# Shaping a nanobody against the toxin RelE

The surface this nanobody covers on RelE, an addiction module toxin from the Parcubacteria group, is mostly helical and lies near the N-terminus. Aromatic and aliphatic side chains offer places to pack, with polar and charged groups around them. All structures and binding effects here come from prediction, not experiment.

Target sequence: MRVLYSSRFLQSFGKLPVKIQDEFRRREDIFRRNPFDPILKTHKLKDRSDWAFLVTYEIRVIFIFRKDLFRFLDIGDHSIYRNK

Starting nanobody: QVQLVESGGGLVQAGGSLRLSCAASGITEKYAFWGWYRQAPGKERELVAGIITEKKGQYYADSVKGRFTISRDNAKNTVYLQMNSLKPEDTAVYYCAAFGIGPGGKTYWGQGTQVTVSS

Structure prediction before any mutation:
Amino acid sequence: MRVLYSSRFLQSFGKLPVKIQDEFRRREDIFRRNPFDPILKTHKLKDRSDWAFLVTYEIRVIFIFRKDLFRFLDIGDHSIYRNK
Amino acid sequence: QVQLVESGGGLVQAGGSLRLSCAASGITEKYAFWGWYRQAPGKERELVAGIITEKKGQYYADSVKGRFTISRDNAKNTVYLQMNSLKPEDTAVYYCAAFGIGPGGKTYWGQGTQVTVSS
Repeated sequence: MRVLYSSRFLQSFGKLPVKIQDEFRRREDIFRRNPFDPILKTHKLKDRSDWAFLVTYEIRVIFIFRKDLFRFLDIGDHSIYRNK
Repeated sequence: QVQLVESGGGLVQAGGSLRLSCAASGITEKYAFWGWYRQAPGKERELVAGIITEKKGQYYADSVKGRFTISRDNAKNTVYLQMNSLKPEDTAVYYCAAFGIGPGGKTYWGQGTQVTVSS
């Protein structure tokens, strides 16, 4: 598995509290082992080509993928869905 | 082991300028993001400026756009924050951070440098 991080993702990640940044790292370890692990609640977004997984109850990552190449597009609360 | 060392803080009059430096050591991987953060007393730490490459991925908080410039010198493994037209509300401890993203990635923080802007 190869993961790429968009500039938008990196910017949003930098704004998150350290506690949430640390939780993302734990969730990414799970994601790298199995993107569809039940704890992640991974799902395709309705009427969109991107997917989401949960970091916390309030914070998710949106991403796209093809084969084993994943691109993390953004991280944050529900407002990130409005960015396309 | 990654170490980040900030320098260039101090006392300056409103309207003045300062240049902060963040020198990194022990780095063998390329960081995905470097940031300057600040924390004023009683407030939360906020991202002020960020940079991904020497030419791309600059981010600025609205409160500093047009006044602050972040830059990176890969040969010196150093990130700079040029702060112009300083205001009393810019008074804070400024922290450098580097984000190692991916397996085994960590966020590295400097110890901070005080910037005080007098009216």

Numbering runs sequentially along each chain rather than by an antibody scheme. At the outset, the binder's CDR3 lies against target Y5, L10, F13, R25 and R32, its CDR2 against S7, L10, Q11 and K15, and its framework against G14 and V18. Each mutant is built on the best design so far, the incumbent, and compared with it. Substitutions are always in the binder.

1. Given F99W, the model expects essentially unaltered binding. In CDR3, F99 rests on target F13, and the larger tryptophan also reaches L10 and G14. Binder Y37 gains a hydrogen bond to target Q21, while binder G105 loses its backbone bond to target R25. These changes may cancel out, and F99 stays.

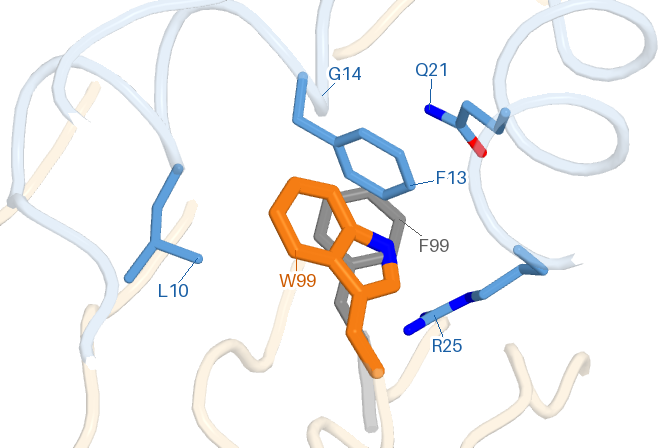
F99W beside target L10, F13, G14, Q21 and R25, with the old side chain gray, the new one orange and target residues blue. Dashes in these pictures mark polar contacts in a single prediction; the text goes by what most predictions agree on, which may be fewer bonds.

2. The predicted consequence of Y59K is weakened binding. The CDR2 tyrosine lies against target Q11 and K15, whereas the lysine mutant cannot be placed reliably. Trading a flat ring for a positive charge near K15 is a plausible cause.

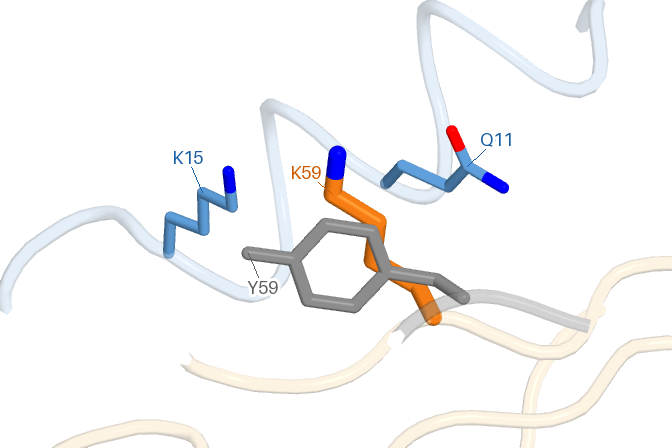
Y59K with target Q11 and K15.

3. One would expect A32I+G105A to bind more weakly than the incumbent. A32, in CDR1, has no lasting target contact, and G105, in CDR3, hydrogen-bonds through its backbone to target R25. The mutant's placement is too uncertain to show which substitution is responsible.

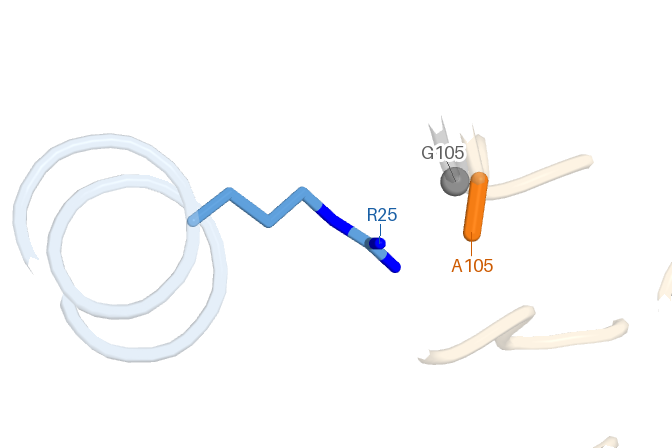
G105A with target R25.

4. On this prediction, I52T+K106R makes binding no different. In CDR2, I52 contacts target S7 and L10, and the smaller, more polar threonine retains only L10. In CDR3, arginine grazes target R25 much as lysine does. Neither substitution is kept.

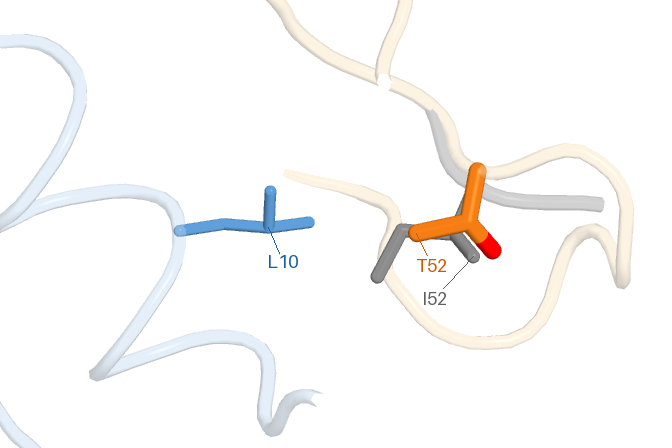
I52T near target L10, with the old binder laid onto the new pose.

5. With Y59R on the binder, predicted affinity falls below the incumbent's. As with lysine, the tyrosine's packing on target Q11 and K15 gives way to an uncertain binding arrangement. Both results suggest that a flexible cation is a poor replacement for this ring.

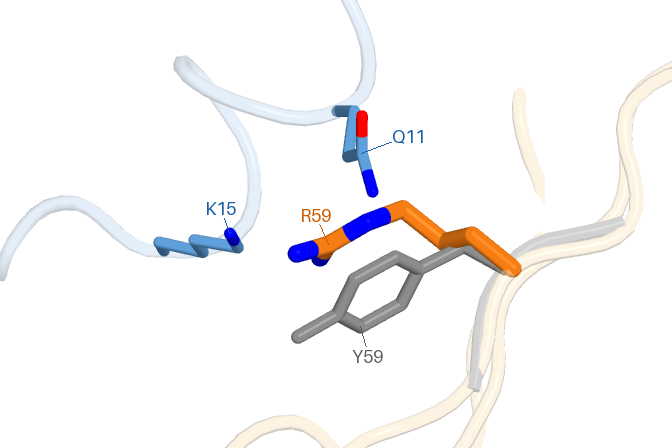
Y59R near target Q11 and K15, with the mutant laid onto the earlier design's pose.

6. Introduced into the binder, I52V gives improved predicted affinity. Valine gives up isoleucine's contact with target S7 and stays on L10, so the contacts alone do not explain the gain. Threonine has a similar shape but brought no benefit alongside K106R, hinting that this spot prefers something both small and nonpolar. V52 joins the incumbent.

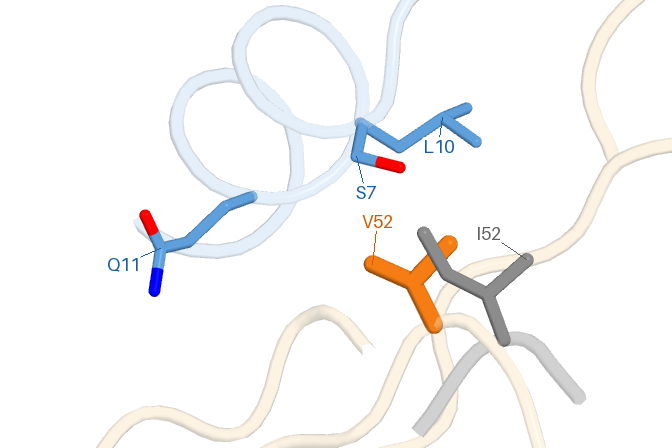
I52V with target S7, L10 and Q11.

7. Given P103G+K106R, the model expects improved binding. CDR3 loses the proline's contact with target R32, and R106 now lies against target R25 despite their like charges. The binder shifts: Y37 meets target V18 and hydrogen-bonds to Q21, F99 takes over from I101 on target Y5, and G100 and G105 lose their backbone bonds to R25. Glycine may free the loop to settle differently, though its effect is not isolated. Both substitutions carry forward.

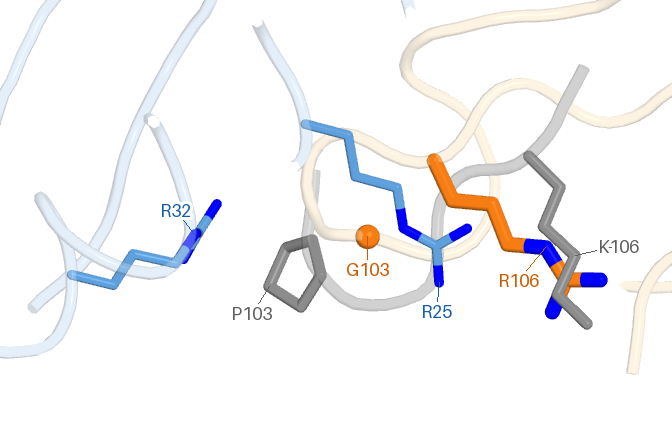
K106R and P103G with target R25 and R32.

8. The predicted consequence of G57D+F99M is weakened binding. By now F99 nestles among target Y5, F9, L10, F13 and F24, of which methionine retains only F13. In CDR2, G57 only brushes target Q11, while aspartate hydrogen-bonds to S7. The binder moves, adding some packing elsewhere but losing the bond from its G105 backbone to target E28. Giving up the well-seated ring may be the main cost, but the pair cannot be separated.

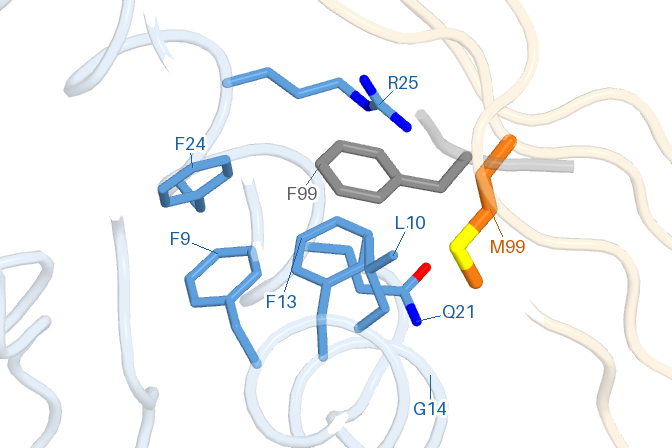
F99M with target F9, L10, F13, G14, Q21, F24 and R25.

9. One would expect F99W+G105S to bind far more weakly than the incumbent. It alters both the ring in the target's hydrophobic patch and the glycine bonded to target E28, and no dependable arrangement emerges. Tryptophan was tolerated in mutant 1, so the shifted binder may have less room for it, or serine may be unsuitable at 105.

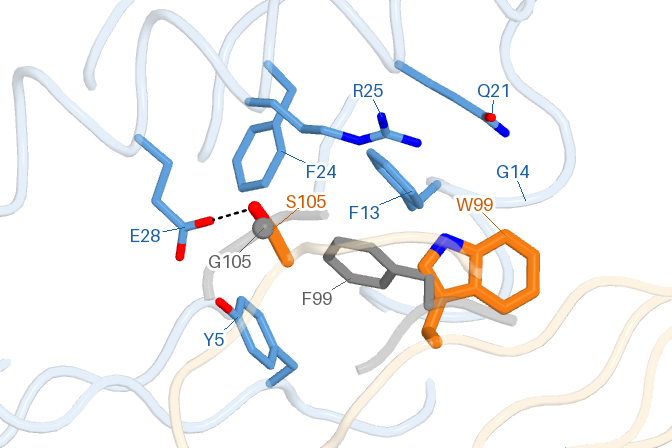
F99W and G105S with target Y5, F13, G14, Q21, F24, R25 and E28.

10. On this prediction, G105L makes binding stronger. The backbone keeps its hydrogen bond to target E28 and adds one to Y5, while the new side chain settles against Y5, F13 and F24. Leucine appears to cover an aromatic patch that glycine cannot, and the alanine and serine in earlier, weaker pairs may have been too short to reach it. Binder R45 picks up target V18 as Y37 leaves it, and binder F33 slips off target L10 and G14. L105 is kept.

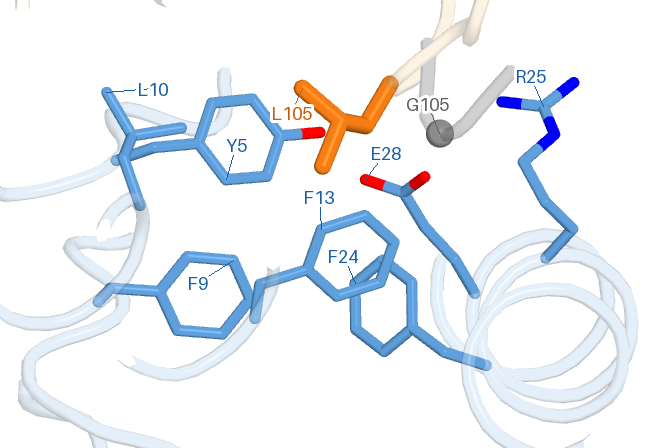
G105L with target Y5, F9, L10, F13, F24, R25 and E28.

11. With A32L+G57S on the binder, predicted affinity rises above the incumbent's. A32 now touches target L10, and leucine extends that contact to Y5. S57 has no steady partner, though G57 hardly met target Q11 anyway. Binder F33 also returns to target L10. Added nonpolar packing is a likely explanation, but leucine is not tested alone, and the isoleucine of mutant 3, with another partner and in an earlier design, cautions against assuming that any bulk will do. Both substitutions stay.

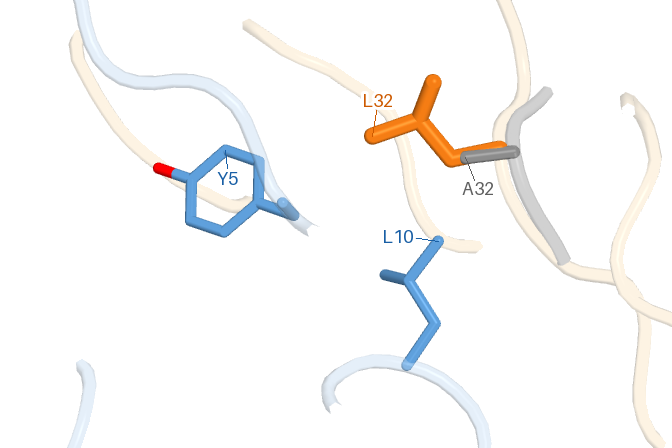
A32L with target Y5 and L10.

12. Introduced into the binder, W34V lowers predicted affinity. Neither side chain at this CDR1 position makes lasting contact with the target, yet neighboring F33 loses its hold on target L10. The tryptophan may support the loop from within the nanobody.

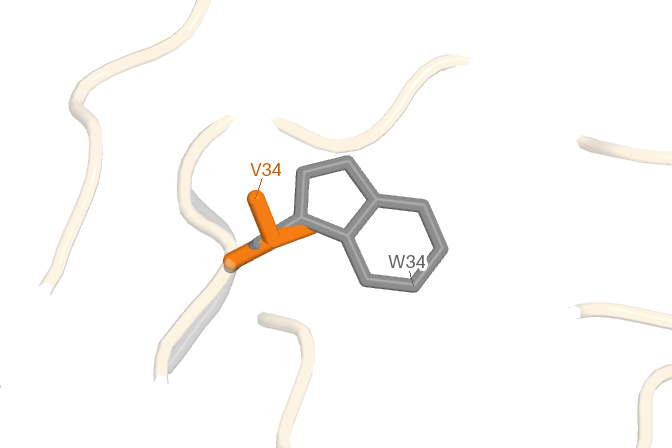
W34V, with no target residue close enough to be drawn.

13. Given Y59D+F99L+L105Y+T107N, the model expects greatly diminished binding. Binder Y59 on target Q11 and K15, F99 on F13 and G14, and L105 in the aromatic patch are all replaced, along with T107, which just skims F13. The resulting complex is too uncertain to read, so no single substitution can be blamed.

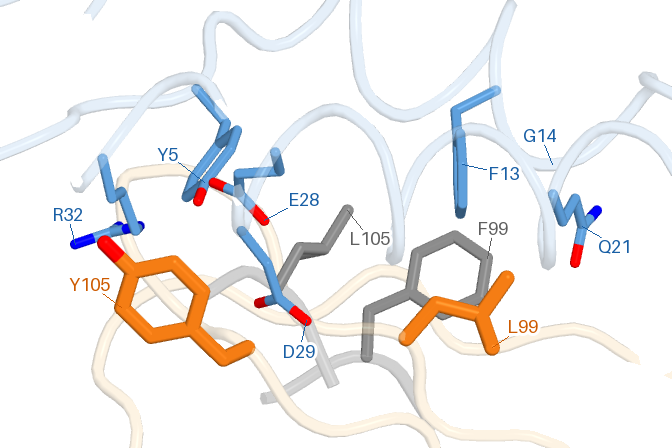
L105Y and F99L near target Y5, F13, G14, Q21, E28, D29 and R32, with the mutant laid onto the earlier design's pose.

14. The predicted consequence of G104D is sharply weakened binding. This CDR3 glycine lightly touches target Y5, E28 and R32, and aspartate brushes only Y5. A new backbone bond from binder L105 to target R25 does not compensate. The loop may need glycine's small size or backbone freedom, and an acid near E28 could add repulsion.

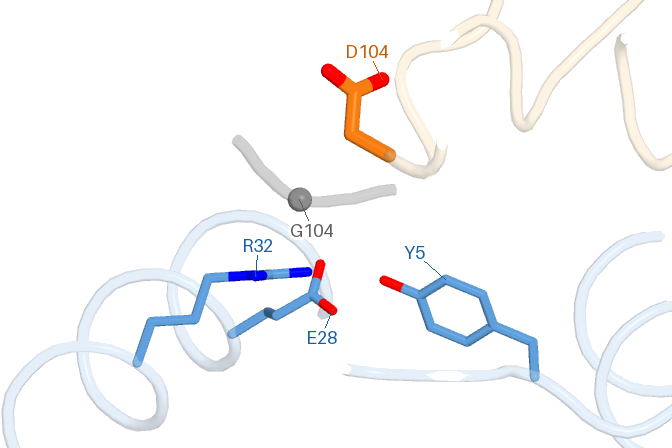
G104D with target Y5, E28 and R32.

15. One would expect Y31I+T53I+K55D+Q58T to bind more tightly than the incumbent. Position 31 in CDR1 and position 53 in CDR2 have no stable target contact before or after, and 58 still only grazes target Q11. The clearest change is at 55, where lysine's packing on target S7 becomes a hydrogen bond from aspartate. Binder S57 also bonds to target Q11, with V52 replacing Y59 in packing against it, and binder I101 meets target Y5. A better polar fit for CDR2 is plausible, but the credit is shared and all four carry forward.

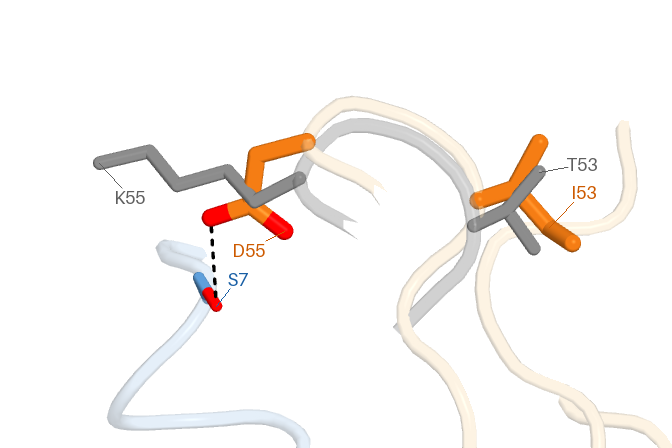
K55D and T53I with target S7.

16. On this prediction, G104L+T107Y makes binding much weaker. Both CDR3 positions go from glancing to close contact: L104 against target E28, D29 and R32, and Y107 against F13, Q21 and R25, with a hydrogen bond to D22. Binder Y37, however, loses its bond to target Q21. The new bulk may crowd the interface and puts a greasy group among charges. Together with G104D, this suggests that 104 is best left as glycine.

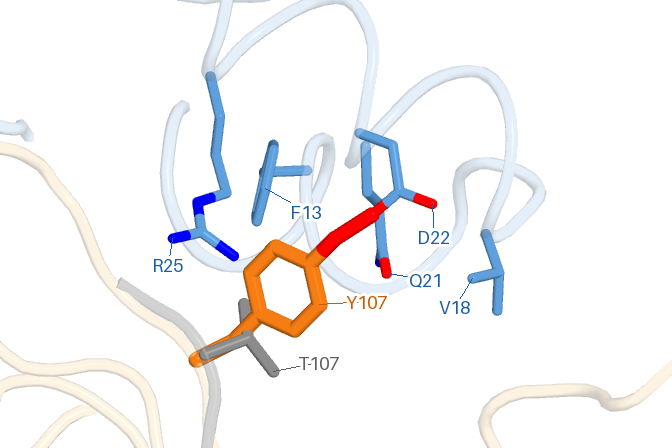
T107Y with target F13, V18, Q21, D22 and R25.

17. With T58N on the binder, predicted affinity roughly matches the incumbent's. Both small polar side chains make only marginal contact with target Q11, so little seems to depend on the choice. T58 remains.

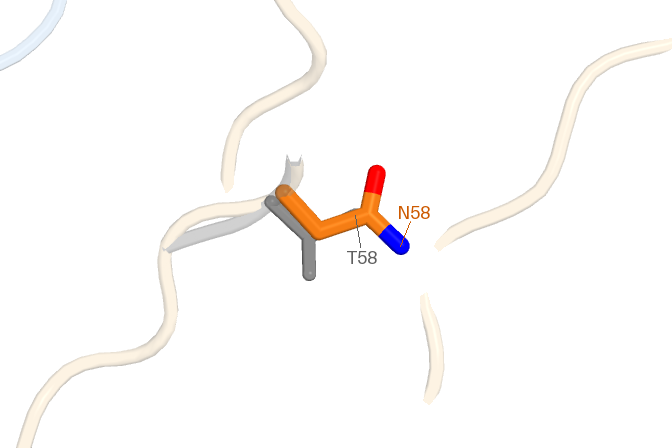
T58N, with no target residue close enough to be drawn.

18. Introduced into the binder, I101Y+T107W reduces predicted affinity. In CDR3, tyrosine rests on target Y5 as isoleucine does, while tryptophan presses on F13, Q21 and R25, which threonine only skims. Framework Y37 gains packing on target G14, but W109 loses V18. As in mutant 16, a large ring at 107 may push its neighbors out of place, although it is never tested alone.

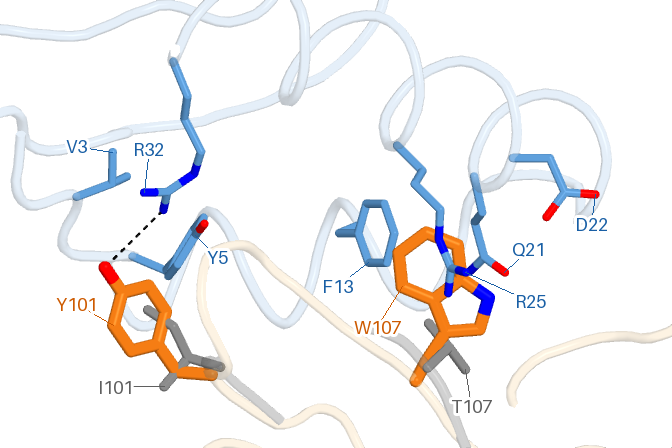
T107W and I101Y with target V3, Y5, F13, Q21, D22, R25 and R32.

The best design overall is mutant 15, which carries Y31I+A32L+I52V+T53I+K55D+G57S+Q58T+P103G+G105L+K106R. It has a confidently modelled interface and is predicted to bind far better than the starting nanobody.

Final sequence: QVQLVESGGGLVQAGGSLRLSCAASGITEKILFWGWYRQAPGKERELVAGIVIEDKSTYYADSVKGRFTISRDNAKNTVYLQMNSLKPEDTAVYYCAAFGIGGGLRTYWGQGTQVTVSS

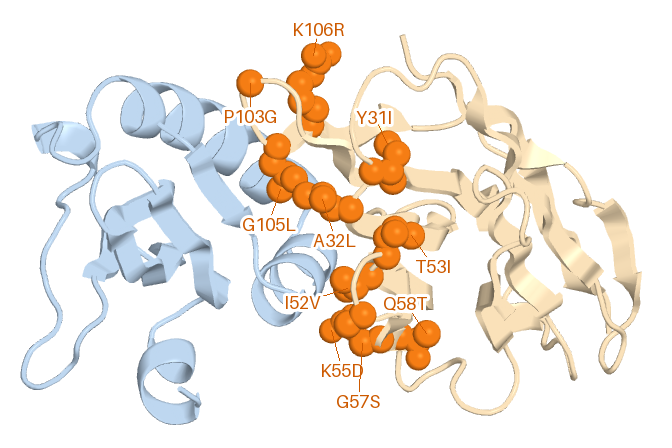
The whole final complex, with the target pale blue, the binder pale orange and side chains that differ from the start as orange spheres.

What does this target want from a binder? The predictions favor nonpolar cover for target Y5, L10, F13 and F24. Binder L105 is central, pairing an aliphatic side chain with backbone hydrogen bonds to target Y5 and E28. Around it, the favored choices are phenylalanine at 99, isoleucine at 101, leucine at 32, phenylalanine at 33 and a compact valine at 52.

At the edge, the predictions favor short polar groups, binder D55 and S57, for target S7 and Q11, and a tyrosine at 59 against target K15. The framework contributes too: Y37 hydrogen-bonds to target Q21 and the G14 backbone, L47 lies on G14 and K15, and R45 and W109 meet V18.

They argue against a positive charge at binder position 59, replacing G104 or shrinking W34, and, less directly, against flexible aliphatic groups at 99 or large rings at 107. Extra contacts alone do not ensure better predicted binding, and residues that scarcely touch the target can still matter.